# Side-chain substitutions in a minibinder against MsrB

The target is peptide methionine sulfoxide reductase MsrB.

Target sequence: MEKIQKSDEEWKKILTPEQYRITRKRGTEAPFTGKYNRHKEKGVYRCASCGLELFGSETKFDSGSGWPSFWAPVKPENIQTEIDNSLSMERIEARCPRCGAHLGHVFDDGPPPSGKRYCINSAALDFKKKESPRHSP

Starting minibinder sequence: GKKREKRFRRALRTLRYELYPFFDYLKDPEAPKPSKRKERRIELEILRNVVKKYGLDPEDARELYREMERLIRAQ

The two are predicted to dock like this:
């Protein structure tokens, strides 16, 4: 996978202030406010920064957490994980492997089959709707 | 019993997982801040959702509430 590297000033020109705060400065959106929190359309969630496909709608589930939740990425290699050593607890950060965008965190309280919950900021995602087959009667 | 205690421990773990991103949001100087009243409503909604997710009875729900209050005070 070829990496994308840009300066902070370049990212500020491309991203909205909220996208920049979350994906480049590792911020978090308020719970229950993100546009994809209750979103249920069929399609693919891409990295808002670089467009890499991250999660399919088929892995999205209602966690009750206030953030979009997925039990698996489209491919294991399309999400990078790193230990996040916050003072009060250890968390697993989820990042875009192509551009380094902060996405959210991964928890072990998710549903089968993976048992994982990828808890992701809406501002880190860009949804692309799946086209219906054109031969619908 | 052991089953009830395991369920409560899982509920508490999920509560922490859901509260800590909100604590991060509240600490971010660049994020728009909710009023104290709205902040409290969000905290209680998180608590209610975890109680529902794990099917906690009223006694365990009250204990989870006390744990939430301890976590908030520690911030």

Every structure here, and every gain, loss or tie, is computed rather than measured.

## 1. Y to K at position 25

Changing the binder's Y to K at position 25 sharply decreases predicted affinity relative to the starting design, our first parent. Y25, on the first helix, rests against target E29 and A30. With lysine, the binder cannot be placed reliably, which suggests that a flexible, charged chain is a poor substitute for the ring.

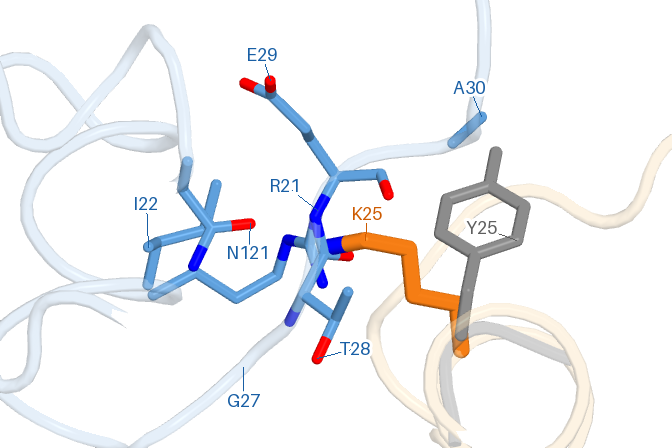
Y to K at position 25, overlaid on the parent's pose, with the old side chain gray, the new one orange and target residues, including E29 and A30, blue. In every panel, a dashed line is a polar contact in that particular model; some don't hold up in repeat predictions, and the text doesn't count them.

## 2. Y to W at position 17, F to V at position 22

Combining Y to W at position 17 with F to V at position 22 gives a variant that scores below the parent. W17 still lies against target M89, F107 and D109, but lacks tyrosine's hydrogen bond to D108. The smaller V22 still meets target P31. Either substitution could be responsible.

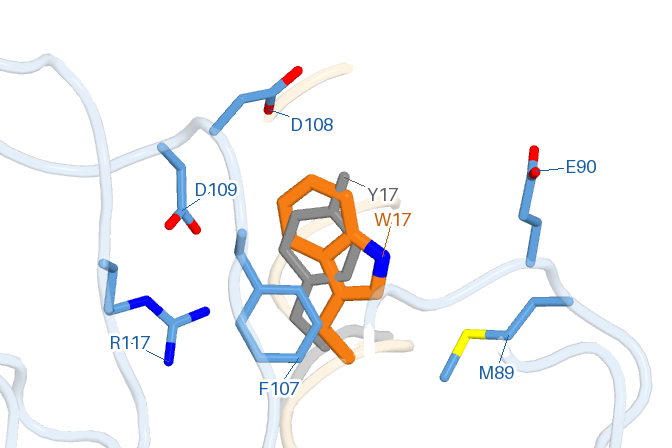
Y to W at position 17, with target M89, F107, D108 and D109.

## 3. Y to M at position 17

The predicted effect of Y to M at position 17 is negative. Of tyrosine's partners on the target, methionine keeps only F107. Binder R13 also loses its salt bridge to target D108, and binder T14 its hydrogen bond to target D109, so the ring may help seat this stretch of helix.

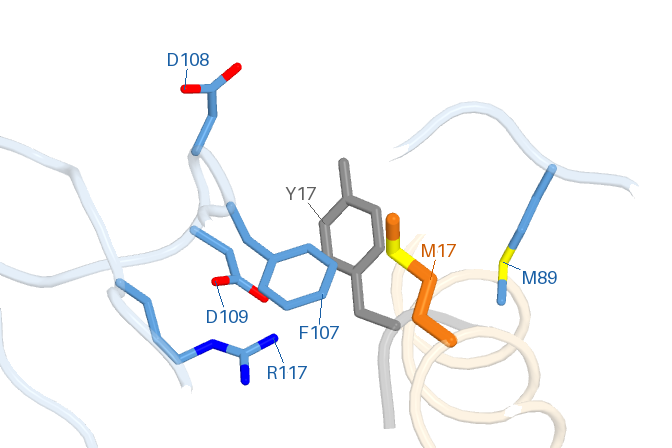
Y to M at position 17, with target M89, F107, D108 and D109.

## 4. N to S at position 49

With N to S at position 49, the design is predicted to bind far worse. On the binder's second helix, both side chains touch target G64 and hydrogen-bond to its backbone. The contacts do not explain the drop.

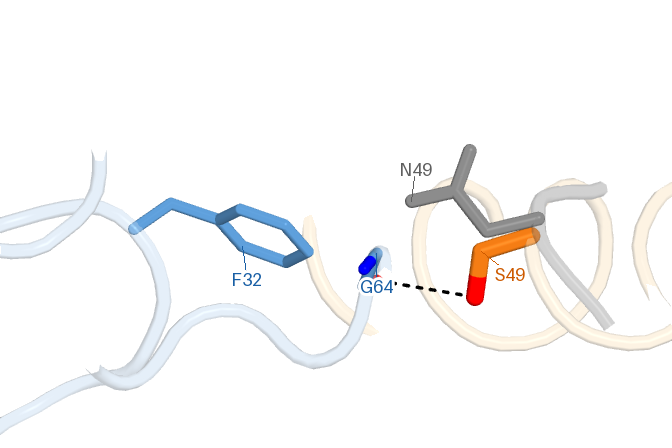
N to S at position 49, with target F32 and G64.

## 5. E to W at position 18, I to E at position 42

This variant pairs E to W at position 18 with I to E at position 42, and predicted affinity increases. Where E18 rested against target S65, the larger W18 spans S63, G64 and S65 and hydrogen-bonds to D109. E42 keeps isoleucine's contacts with target P31 and F32.

Elsewhere, binder Y20 gains a hydrogen bond to target S88, and binder K53 no longer sits near the like-charged target R117, although the T14 hydrogen bond is lost. Neither substitution can be credited alone, and both pass into the new parent.

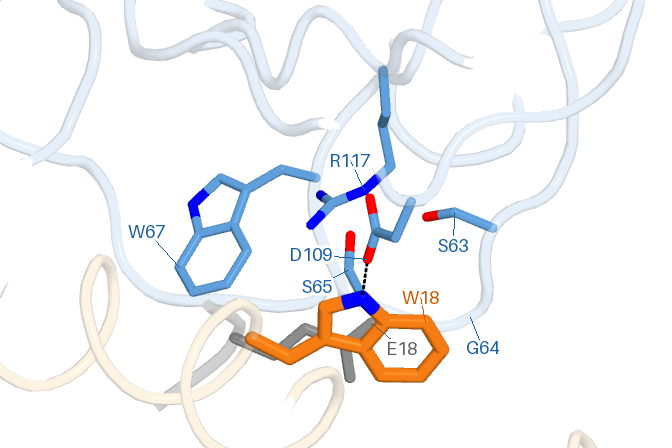
E to W at position 18, with target S63, G64, S65 and D109.

## 6. R to F at position 16, Y to H at position 17

Making R to F at position 16 alongside Y to H at position 17 leaves predicted affinity about level. R16 had no stable contact, and F16 only grazes target M89. H17 holds on to target M89 and F107 but gives up D108 and D109. Histidine's ring may preserve enough packing, or F16 may offset a loss. The parent stays.

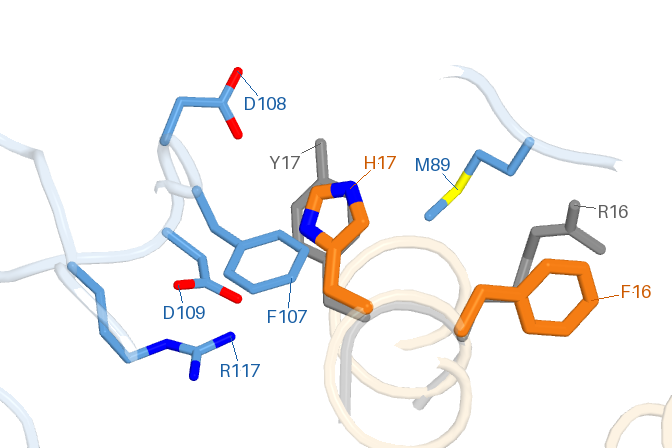
R to F at position 16 and Y to H at position 17, with target M89, F107 and D108.

## 7. E to Y at position 30, A to D at position 31

Together, E to Y at position 30 and A to D at position 31 have a negative predicted effect. In the parent, these loop positions only brush target R21. Both new side chains press against it, and D31 adds a salt bridge, so the added contacts leave the result unexplained.

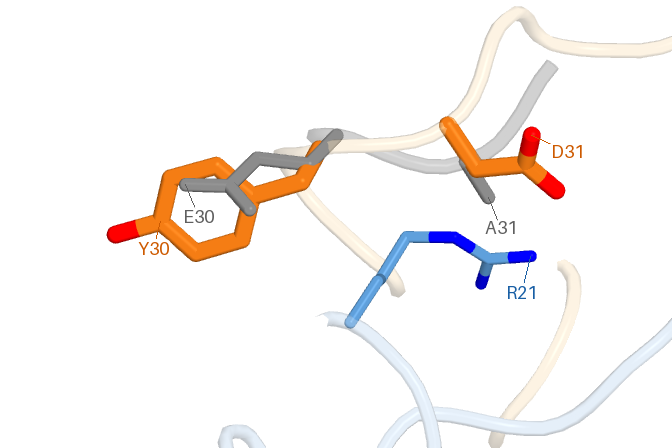
E to Y at position 30 and A to D at position 31, with target R21.

## 8. D to T at position 24

Substituting D to T at position 24 decreases predicted affinity. Binder D24 forms a salt bridge with target R91, whereas neutral threonine leans on target T28. The new packing probably does not repay the lost charge pair.

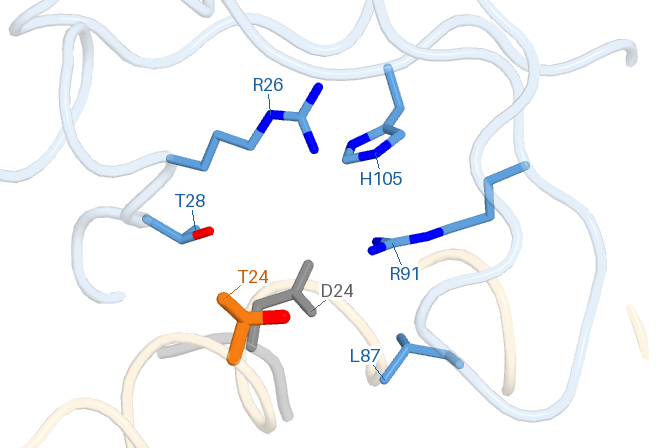
D to T at position 24, with target T28 and R91.

## 9. Y to D at position 25

The variant with Y to D at position 25 scores far below the parent. Tyrosine covers target T28, E29 and A30, which the short aspartate hardly reaches, and binder Y17 loses its hold on target D108. Since lysine also fares badly here, the missing ring is a likelier cause than the sign of the charge.

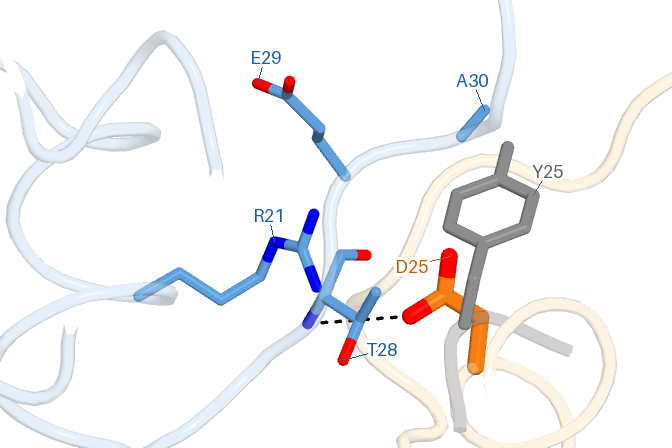
Y to D at position 25, with target R21, T28, E29 and A30.

## 10. F to Y at position 23, K to S at position 27

With F to Y at position 23 and K to S at position 27, predicted affinity decreases steeply. Binder K27 lies along target L87 and F23 just reaches it, but neither replacement keeps a stable contact. Lysine's long hydrocarbon stem may be useful cover for the leucine, though this pair cannot isolate its role.

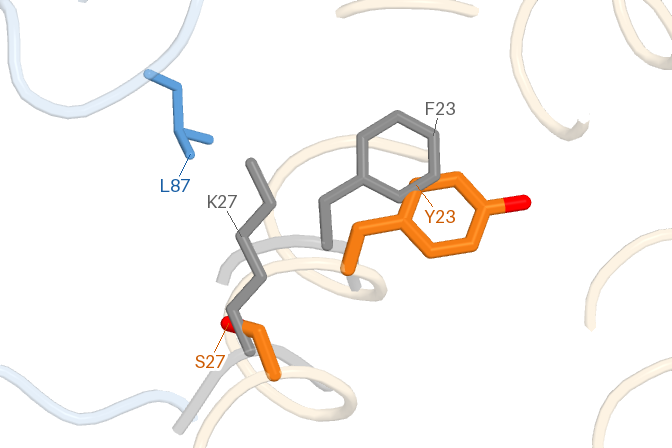
F to Y at position 23 and K to S at position 27, with target L87.

## 11. Y to L at position 17, N to T at position 49

A variant carrying Y to L at position 17 and N to T at position 49 is predicted to bind much worse. L17 retains target F107 and D109 but loses M89 and D108. T49 still touches target G64, without the backbone hydrogen bond. Both positions are sensitive when changed alone, so both may contribute.

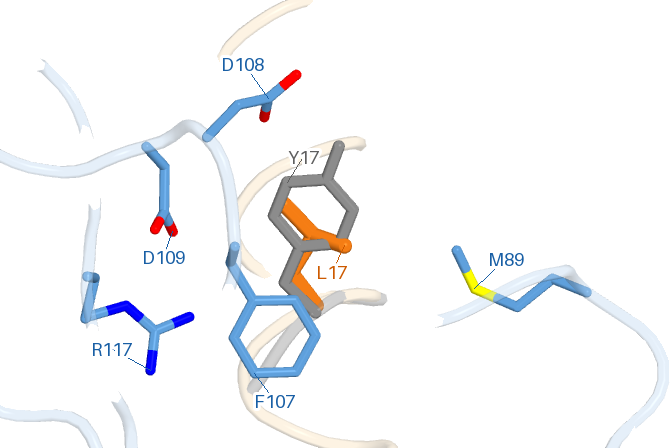
Y to L at position 17, with target M89, F107, D108 and D109.

## 12. T to N at position 14, Y to H at position 20

For T to N at position 14 plus Y to H at position 20, the predicted effect is strongly negative. Position 14 only skims target D109 either way. H20 stays against target L87 and M89, but loses tyrosine's contact with R91 and hydrogen bond to S88. That points toward position 20 without proving it.

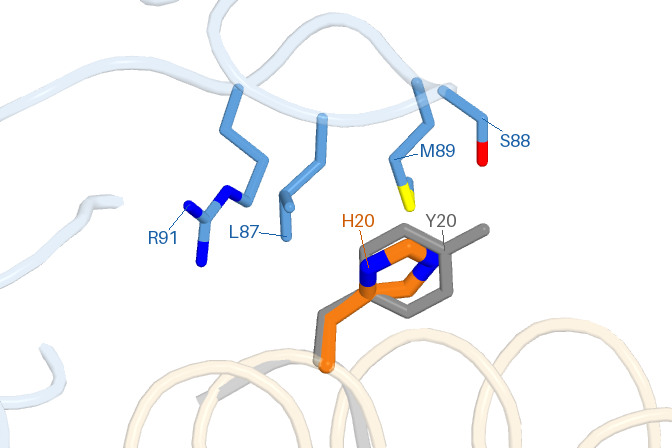
Y to H at position 20, with target L87, S88, M89 and R91.

## 13. F to E at position 22

Changing F to E at position 22 puts the variant far below the parent. Binder F22 sits against target P31, and with glutamate no dependable bound arrangement emerges. A carboxylate is presumably a poor match for proline's nonpolar ring.

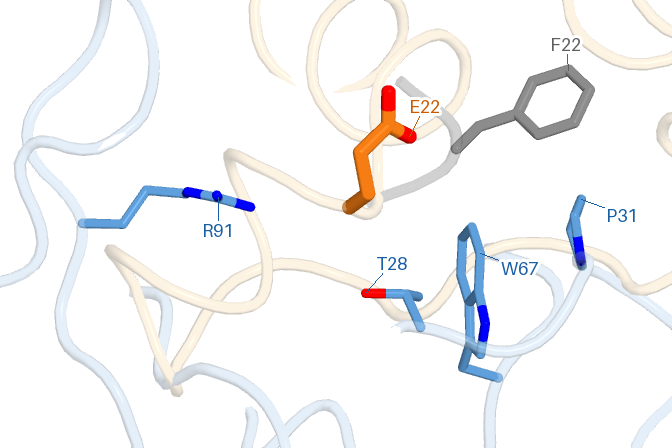
F to E at position 22, overlaid on the parent's pose, with target P31 and W67.

## 14. W to D at position 18

The predicted effect of W to D at position 18 is positive. Aspartate gives up tryptophan's contacts with target S63, G64 and D109, keeps S65, and forms a salt bridge with R117. Binder T14 regains its hydrogen bond to target D109, and binder R16 now meets target M89. A well-placed charge appears to be worth more here than broad coverage. This variant becomes the parent.

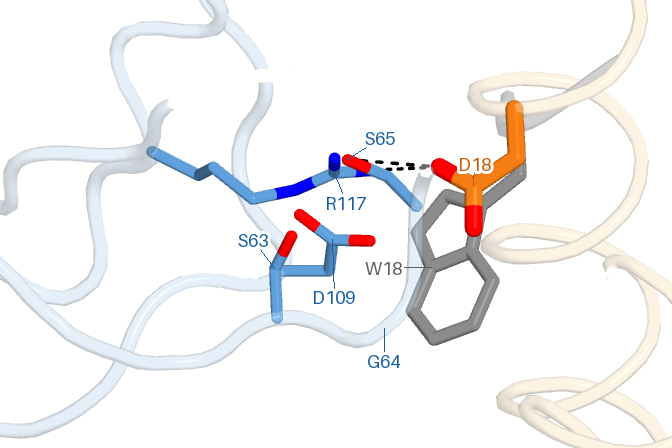
W to D at position 18, with target S65, D109 and R117.

## 15. Y to V at position 17

With Y to V at position 17, the design is predicted to bind far worse. Valine touches target M89 and F107 but not D108 or D109, and binder R16 loses M89. Histidine keeps the same partners in a variant that ties its parent, so ring shape may matter, although that variant also carries F16.

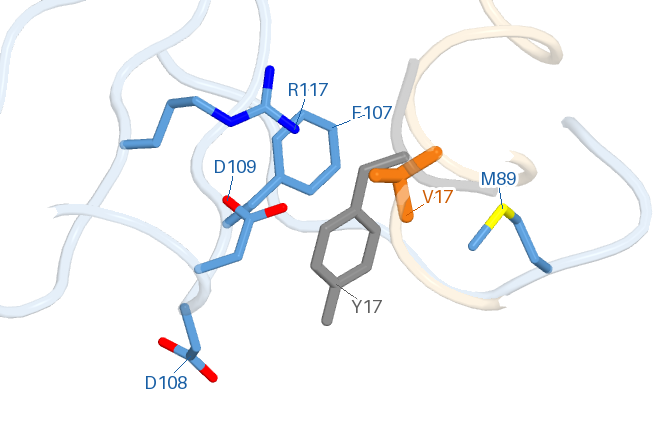
Y to V at position 17, with target M89, F107, D108 and D109.

## 16. P to T at position 21

Substituting P to T at position 21 increases predicted affinity. Both residues rest on target W67. Binder E30 gains packing against target R21, while binder Y17 and Y20 lose theirs against target D108 and R91, respectively. These shifts offer no clear explanation, but removing a proline may let the first helix settle more comfortably. T21 is kept.

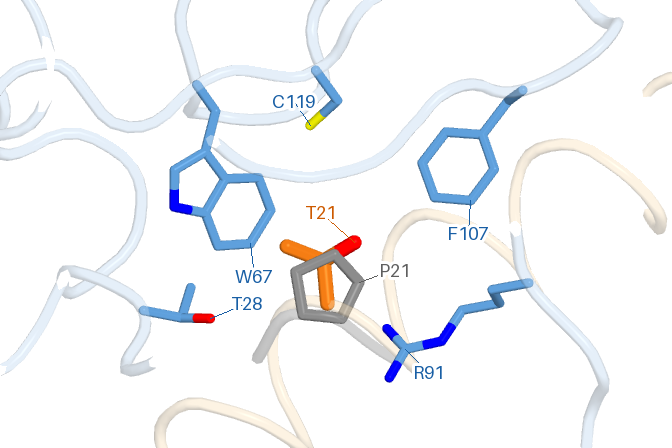
P to T at position 21, with target T28, W67 and F107.

## The resulting design

Variant 16 is the best overall and scores far above the start. It carries E to D at position 18, P to T at position 21 and I to E at position 42.

Final sequence: GKKREKRFRRALRTLRYDLYTFFDYLKDPEAPKPSKRKERREELEILRNVVKKYGLDPEDARELYREMERLIRAQ

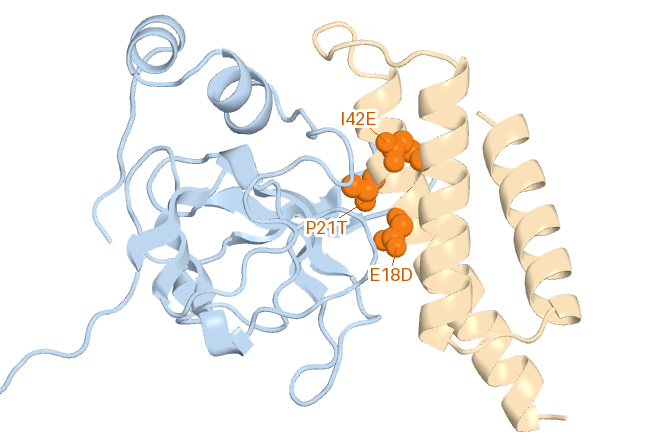
The whole final complex, with the target pale blue, the binder pale orange and side chains that differ from the start as orange spheres.

## What MsrB wants from a binder

The predictions favor aromatic side chains along the binder's first helix. Y17 covers target M89 and F107 while hydrogen-bonding to D108, and Y20 covers target L87 and M89 while hydrogen-bonding to S88. Binder F22 and Y25 lie against the target loop from T28 to P31.

Around those rings, they favor aspartates at positions 18 and 24, facing target R117 and R91, and threonine over proline at position 21, beside target W67. On the second helix, asparagine is preferred at position 49, against target G64. Support for binder Y20, K27 and E42 is less direct, since each is changed only as part of a pair.

The predictions argue against aliphatic residues at position 17, charged residues at 22 or 25, and trading away the acid at 24. Extra contacts alone, such as those added around target R21, do not guarantee higher predicted affinity.